The target is an HTH marR-type domain-containing protein from Alphaproteobacteria.

Target sequence: MDQAPIIPLLEAIELFKCSTPMFQSKFDYAILVLVAGAERRSEDCTMTQIQRRLGVSYPTARRAIQRLVDVKIVKISSSQEDSRSTCLVFTENGRQKFGQFADQVSLEFTRLKPVLSA

Starting binder sequence: SEEEKLQMILEKVAEVMREVRKFKKEHPNASEEELEEFLFKKGDEAYDELMGDGVNEHLLGPLLYHLGYEIVLSEPN

Backbone model:
């Protein structure tokens, strides 16, 4: 099997992991995807939505969120719908880093289709 | 070997992507949120299966969620 299409993707993943040292669990990426989706839709990404959409307990979600906050890729902000509620948003640096990573994944997507269909 | 682990990850990702495509085709009125929920459910199952086989989960998340998200956002029903 020709592995050339996947090598650039693995390198991009490793670079992103090195720049976000708290990246340790499957929920780290899933939470960032949820934050990006909420931002695209101009919606709040709340703790309740993270728990519901990932199917995880509050302690599990809180630990993953705290790791992402600690490395400053995201931050806690007030909900637009309820100012007493909190939501998760990208920092400017985090938006840039995650966006660069997401662009690289998308670039390599067509190279992975033949490998993934085999 | 590392090559075998990579192949197992790729096969699992391909399996989940096929399931997401099938779900999207079978549910043309599903919202983006419903499609995302399905992807996360299948992704969690894939993680558990690979963890049971001792495969490094660090590669699975980026491949699974970003590529699965392309299906959710980009492909027509």
């Amino acid at each position: 099997m020709d592995q050339a299409p996947i090598i650039p993707l693995l390198e991009a993943i490793e670079l992103f992991k090195c720049s976000t040292p708290m990246f340790q669990s499957k929920f780290d990426y899933a939470i960032l995807v949820l934050v990006a989706g909420a931002e695209r839709r101009s919606e709040d990404c709340t703790m309740t939505q993270i728990q519901r959409r990932l199917g995880v307990s509050y302690p599990t979600a809180r630990r993953a969120i705290q790791r992402l906050v600690d490395v400053k890729i995201v931050k806690i902000s007030s909900s637009q719908e309820d100012s007493r509620s909190t939501c998760l948003v990208f920092t400017e640096n985090g938006r840039q880093k995650f966006g660069q990573f997401a662009d690289q994944v998308s670039l390599e997507f067509t190279r992975l289709k033949p490998v993934l269909s085999a | 070997s590392e090559e075998e682990k990579l192949q197992m990850i790729l096969e699992k990702v391909a399996e989940v992507m096929r399931e997401v495509r099938k779900f999207k085709k079978e549910h043309p009125n599903a919202s983006e949120e419903e499609l995302e929920e399905f992807l996360f459910k299948k992704g969690d199952e894939a993680y558990d299966e690979l963890m049971g086989d001792g495969v490094n989960e660090h590669l699975l998340g980026p491949l699974l969620y970003h590529l699965g998200y392309e299906i959710v956002l980009s492909e027509p029903n």

Every structure and every effect on binding described here was computed, and none was measured.

When E33K was made in the starting binder, which served as the first template, predicted binding went down. In the binder's second helix, E33 had formed a salt bridge with target R52 and rested against target R53. The variant could not be placed reliably on the target, so its contacts were unknown. A positive charge beside two arginines probably turned attraction into repulsion, and the template was retained.

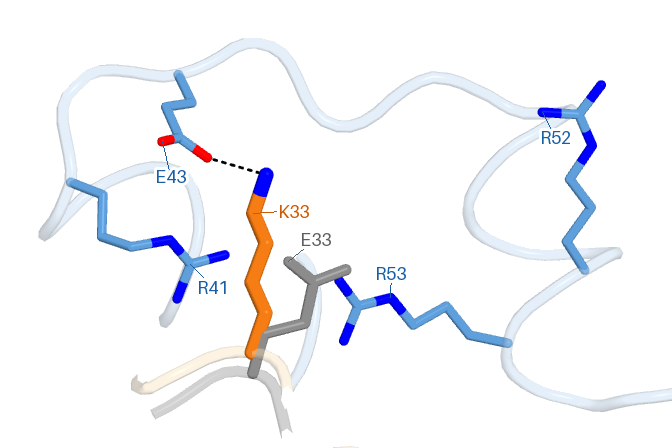
E33K near target R41, E43, R52 and R53, with the old side chain in gray, the new one in orange and target residues in blue. Each close-up shows one of several predicted models, with close polar atoms joined by dashes; the text goes by what most predictions agree on, which may be fewer bonds.

Computationally, the binder carrying E36W+H66W bound less well than the template. E36, in the second helix, had paired with target R41 and R53, while H66, in the third, had lain against target F98, F101, A102 and V105. No dependable model of the new complex emerged. Tryptophan removed a charge at one site and added bulk at both, but the two substitutions could not be judged separately.

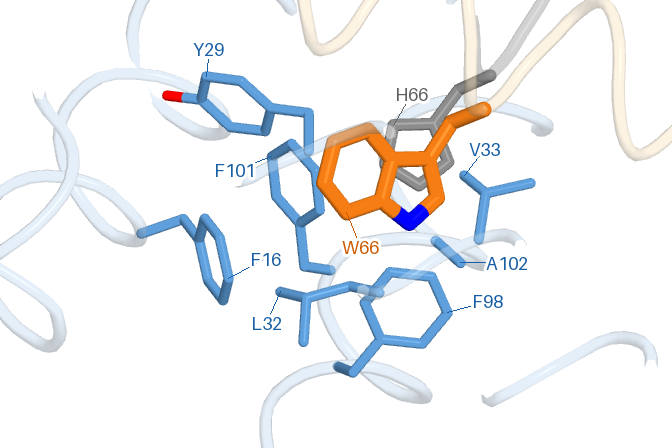
H66W among target Y29, V33, F98, F101 and A102.

The variant with E32R+E36R underperformed the template in modelled binding. Between them, these second-helix glutamates had made salt bridges to target R40, R41 and R53. The variant's position on the target was uncertain. Setting two arginines opposite an arginine cluster was plausibly repulsive, although the share of each remained unknown.

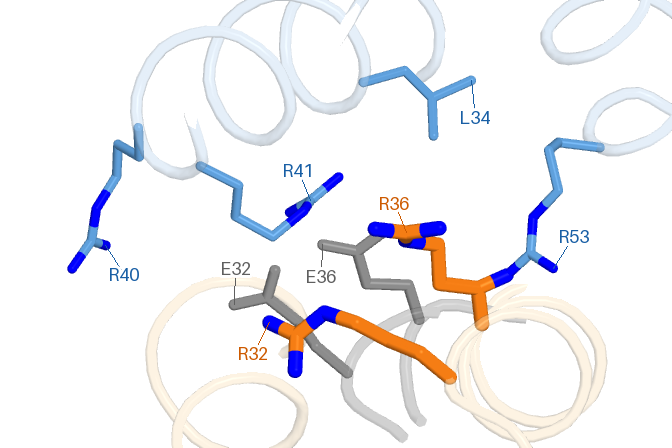
E32R+E36R beside target L34, R40, R41 and R53.

Predicted binding after F40N+D44E was reduced. Further along the second helix, binder F40 had covered target A30, L34 and L54, and binder D44 had formed a salt bridge with target K26. The variant lacked a trustworthy binding arrangement. Asparagine offered a small polar group in place of a hydrophobic ring, while glutamate kept the charge but lengthened its reach. Either change could have contributed.

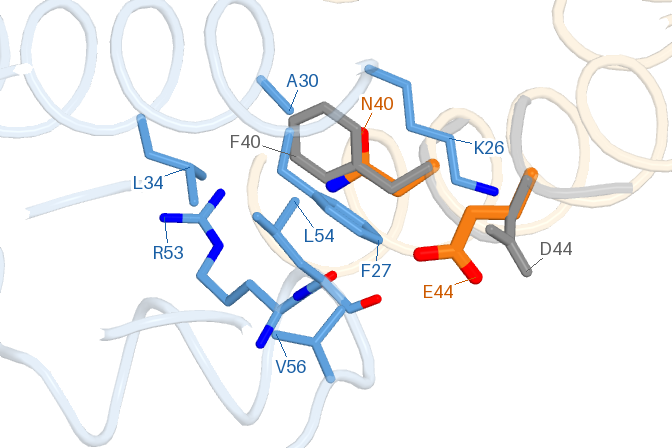
F40N+D44E laid onto the template's pose, near target K26, A30, L34, R53 and L54.

Carrying F40M, the binder was predicted to be weaker than the template. Methionine kept a hydrophobic side chain available for target A30, L34 and L54, yet the complex could not be modelled with confidence. This suggested that the patch needed more than hydrophobicity, perhaps the broad, rigid face of a ring.

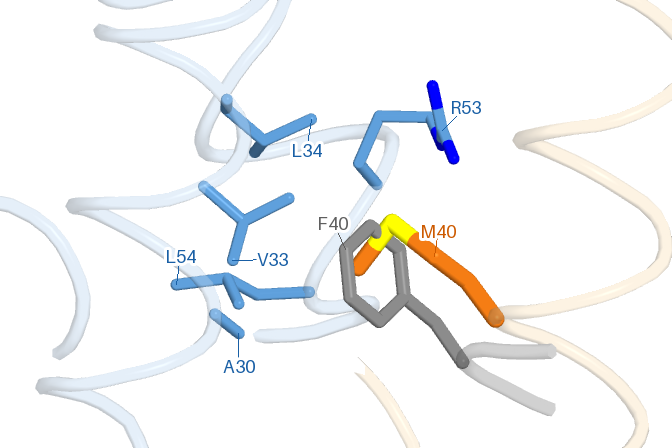
F40M beside target A30, V33, L34, R53 and L54.

Against the template, R18A left predicted binding about the same. R18, in the binder's first helix, had only grazed target L116, and alanine made no lasting contact. Elsewhere, binder E33 gained a salt bridge to target R53 as binder E36 stopped packing against that residue. The long side chain at position 18 appeared to contribute little, and the substitution was not adopted.

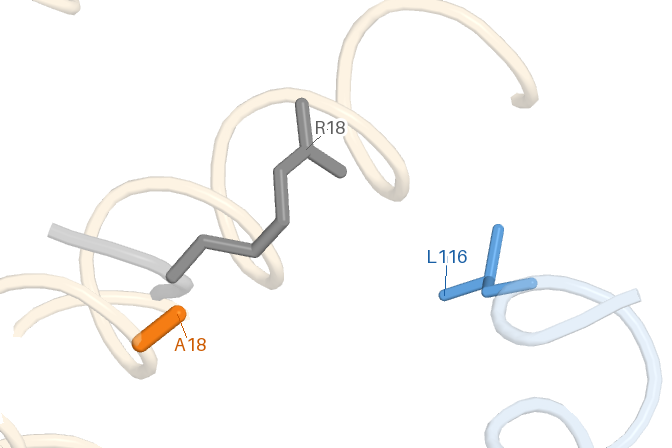
R18A near target L116.

When F40Q was introduced, computed binding fell. Glutamine brought a polar amide to the position that had faced target A30, L34 and L54, and no reliable complex was obtained. Like methionine, it lacked phenylalanine's flat ring, and its amide would also be costly to bury against nonpolar side chains. The starting design remained the template.

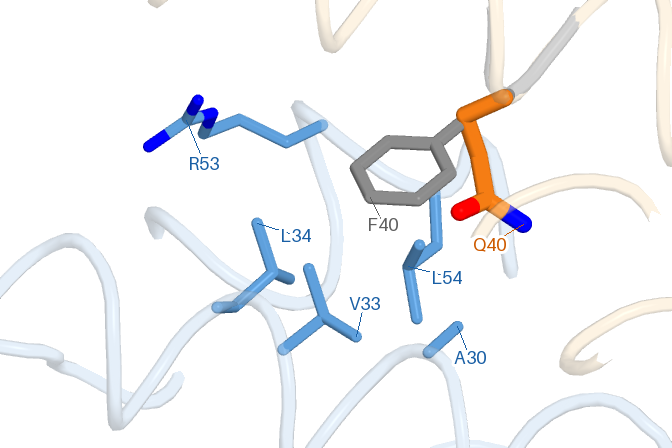
F40Q laid onto the template's pose, near target A30, V33, L34, R53 and L54.

In the calculations, the binder carrying E33K+P62I bound far better than the template, and it became the new template. In the binder's third helix, P62 had touched target F23, Y29 and F101. Isoleucine kept the latter two and reached target I13 and V105 in place of F23. Binder K33 gave up the glutamate's contacts with target R52 and R53, lying instead against target R41 and forming a salt bridge with target E43. The binder's first helix also traded some contacts, gaining target Q3 as binder L6 left target I6 and binder L10 left target L116.

Isoleucine may have filled the hydrophobic site better, and, unlike proline, it could donate a backbone hydrogen bond within the helix. Because E33K alone had been unfavorable, adding P62I made the difference in that background. P62I was never tried alone, however, so whether K33 helped or was merely tolerated stayed open.

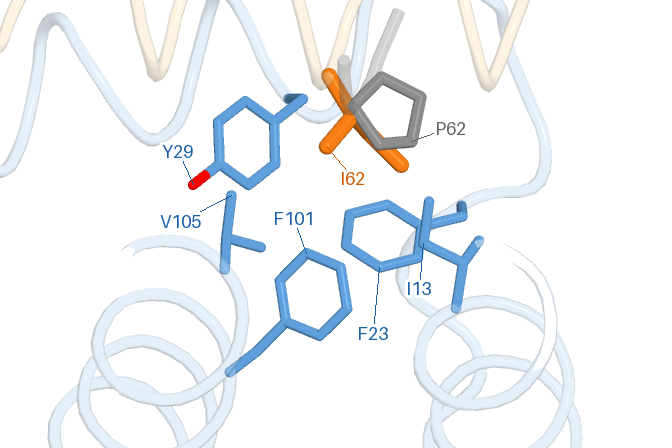
P62I among target I13, F23, Y29, F101 and V105.

The variant with H58M outperformed the template in predicted binding and replaced it. Near the start of the binder's third helix, H58 had hydrogen-bonded to the backbone of target F23 and touched target S25. Methionine lost that bond and settled against target K17 and F23. Meanwhile, binder H66 gained a hydrogen bond to the backbone of target A102, and binder L6 regained target I6, though the first helix lost contacts with target Q3 and L116. A flexible, nonpolar chain seemed to suit the phenylalanine ring and the lysine's hydrocarbon stem.

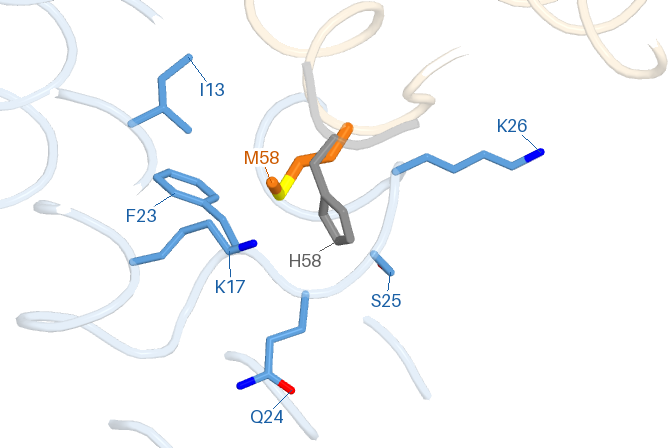
H58M near target K17, F23, Q24 and S25.

Modelled binding after L59F was sharply reduced. Binder L59, the next residue in the third helix, had rested on target L10, whereas phenylalanine touched target L9, L10 and I13. A close approach between the like charges of binder K33 and target R41 also disappeared. These apparently favorable changes did not explain the loss. The ring may have been too bulky to sit comfortably, and leucine was kept.

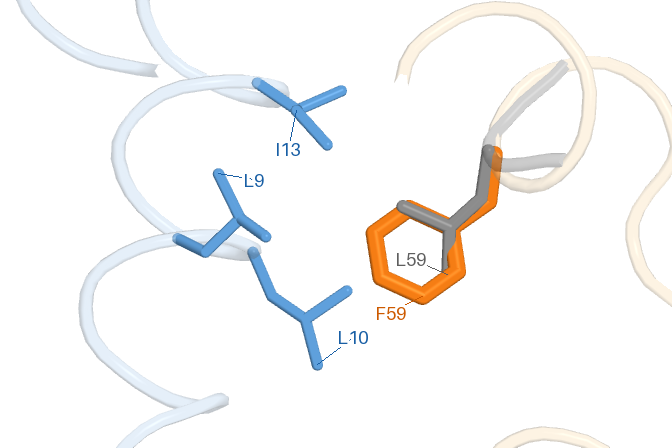
L59F against target L9, L10 and I13.

Carrying M58W, the binder was expected to be much weaker than the template. Tryptophan kept methionine's contacts with target K17 and F23, added target I13 and Q24, and restored the hydrogen bond to the F23 backbone. Binder K33 again moved away from target R41. The contacts alone did not account for the result. Since methionine surpassed both histidine and tryptophan, the site may have favored a pliable chain over a rigid ring, even one able to form a hydrogen bond.

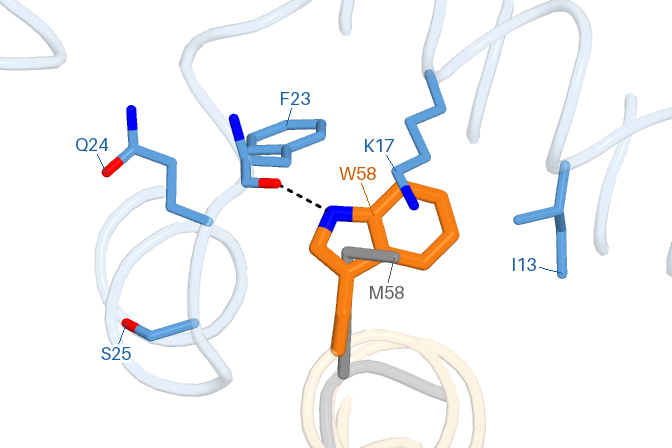
M58W near target I13, K17, F23, Q24 and S25.

Against the template, E32Q was predicted to make a far poorer binder. Binder E32 had formed salt bridges with target R40 and R41, and without it the model gave no dependable placement. Glutamine has nearly the same size and shape as glutamate and can still form hydrogen bonds, so the loss pointed to the negative charge as the important feature.

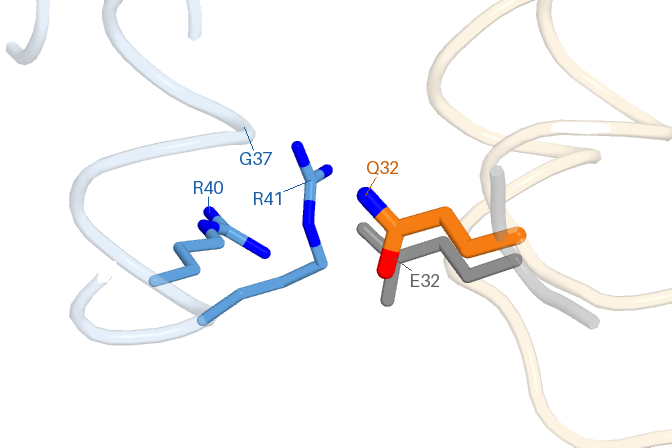
E32Q beside target G37, R40 and R41.

When E32K was made instead, predicted binding also dropped steeply, and the arrangement of the complex was again unresolved. Lysine could not replace the salt bridges to target R40 and R41 and would be expected to repel both. Because neutral glutamine had also fared badly, losing the attraction was probably damaging enough in itself. The template kept E32.

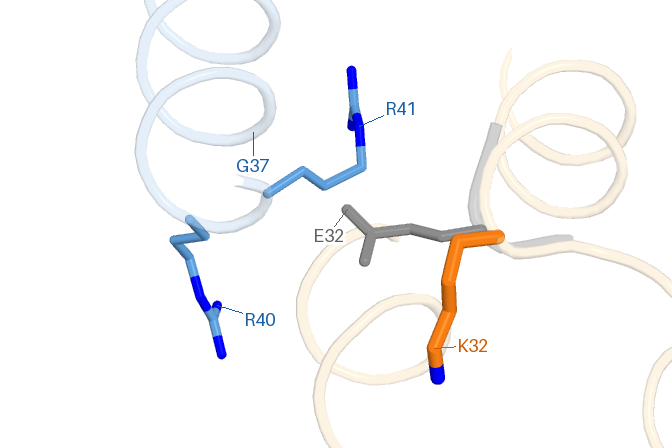
E32K beside target G37, R40 and R41.

Computationally, the binder carrying D44Q bound far better than the template and took its place. By this stage, binder D44 no longer paired with target K26 and only brushed target L54. Glutamine hydrogen-bonded to the backbone of target R52 and R53 and lay against target L54 and G55. In addition, binder F40 gained target V33 and binder E3 recovered a backbone hydrogen bond to target Q3, while binder Y69 lost target G37. Glutamine is longer than aspartate, and its amide can donate hydrogen bonds, which probably let it engage the carbonyls exposed at the end of this target helix.

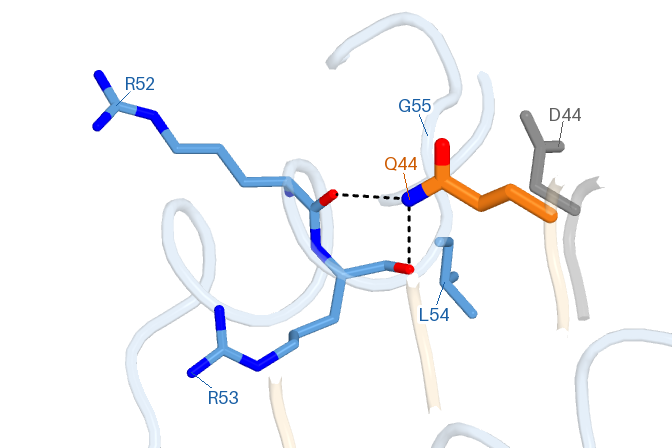
D44Q beside target R52, R53, L54 and G55.

The variant with F40Y underperformed the new template in computed binding. Binder F40 had contacted target A30, V33, L34 and R53. Tyrosine kept all but V33 and added a hydrogen bond to the backbone of A30, while binder H66 picked up target F109. The new bond may not have repaid the cost of burying a hydroxyl and disturbing the ring's fit. Together with the earlier variants, this suggested a preference for a side chain both aromatic and nonpolar.

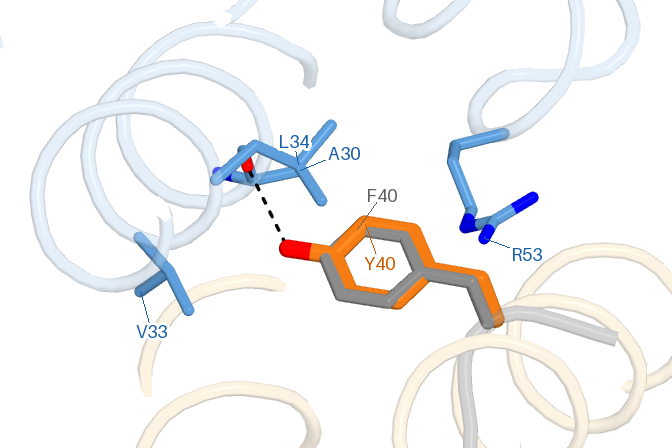
F40Y beside target A30, V33, L34 and R53.

Predicted binding after S74K was lower than the template's. In the loop following the binder's third helix, S74 had made no persistent contact with the target, and lysine came only marginally within reach of target S106. So faint a contact did not explain the decline, and serine was retained.

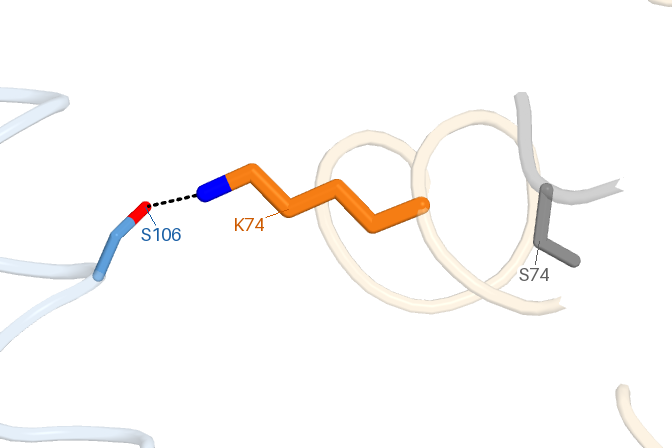
S74K near target S106.

The best design overall carried E33K+D44Q+H58M+P62I. It was predicted to bind far better than the starting binder, and its interface was modelled with confidence.

Final binder sequence: SEEEKLQMILEKVAEVMREVRKFKKEHPNASEKELEEFLFKKGQEAYDELMGDGVNEMLLGILLYHLGYEIVLSEPN

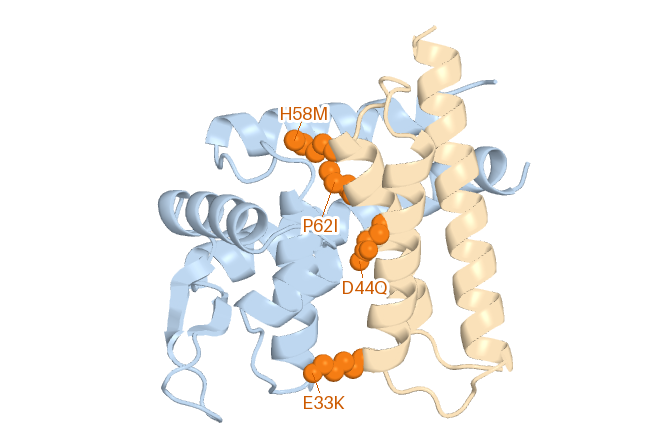
The whole final complex, with the target in pale blue, the binder in pale orange and the side chains that differ from the start as orange spheres.

The predictions favored a binder that matched the target's arginines with its second helix and a hydrophobic surface with its third. In the second helix, position 32 needed a negative charge for target R40 and R41. E36 paired with target R41 and R53, though it was never altered alone. Position 40 called for phenylalanine over target A30, V33 and L34, and position 44 for glutamine reaching the backbone of target R52 and R53. Lysine at position 33, beside target E43, was supported only in the company of I62.

In the third helix, the models favored flexible methionine at position 58 against target F23, leucine at 59 against target L10, and isoleucine at 62 among target I13, Y29 and F101. Binder H66, L67 and E70 extended the interface toward target V105, S106 and F109, but were not tested individually. The changes to avoid were neutralizing or reversing the charge at position 32, using a polar or nonaromatic side chain at 40, adding lysine at 74, and placing large rings at 58 or 59, where extra contacts came with much weaker predicted binding.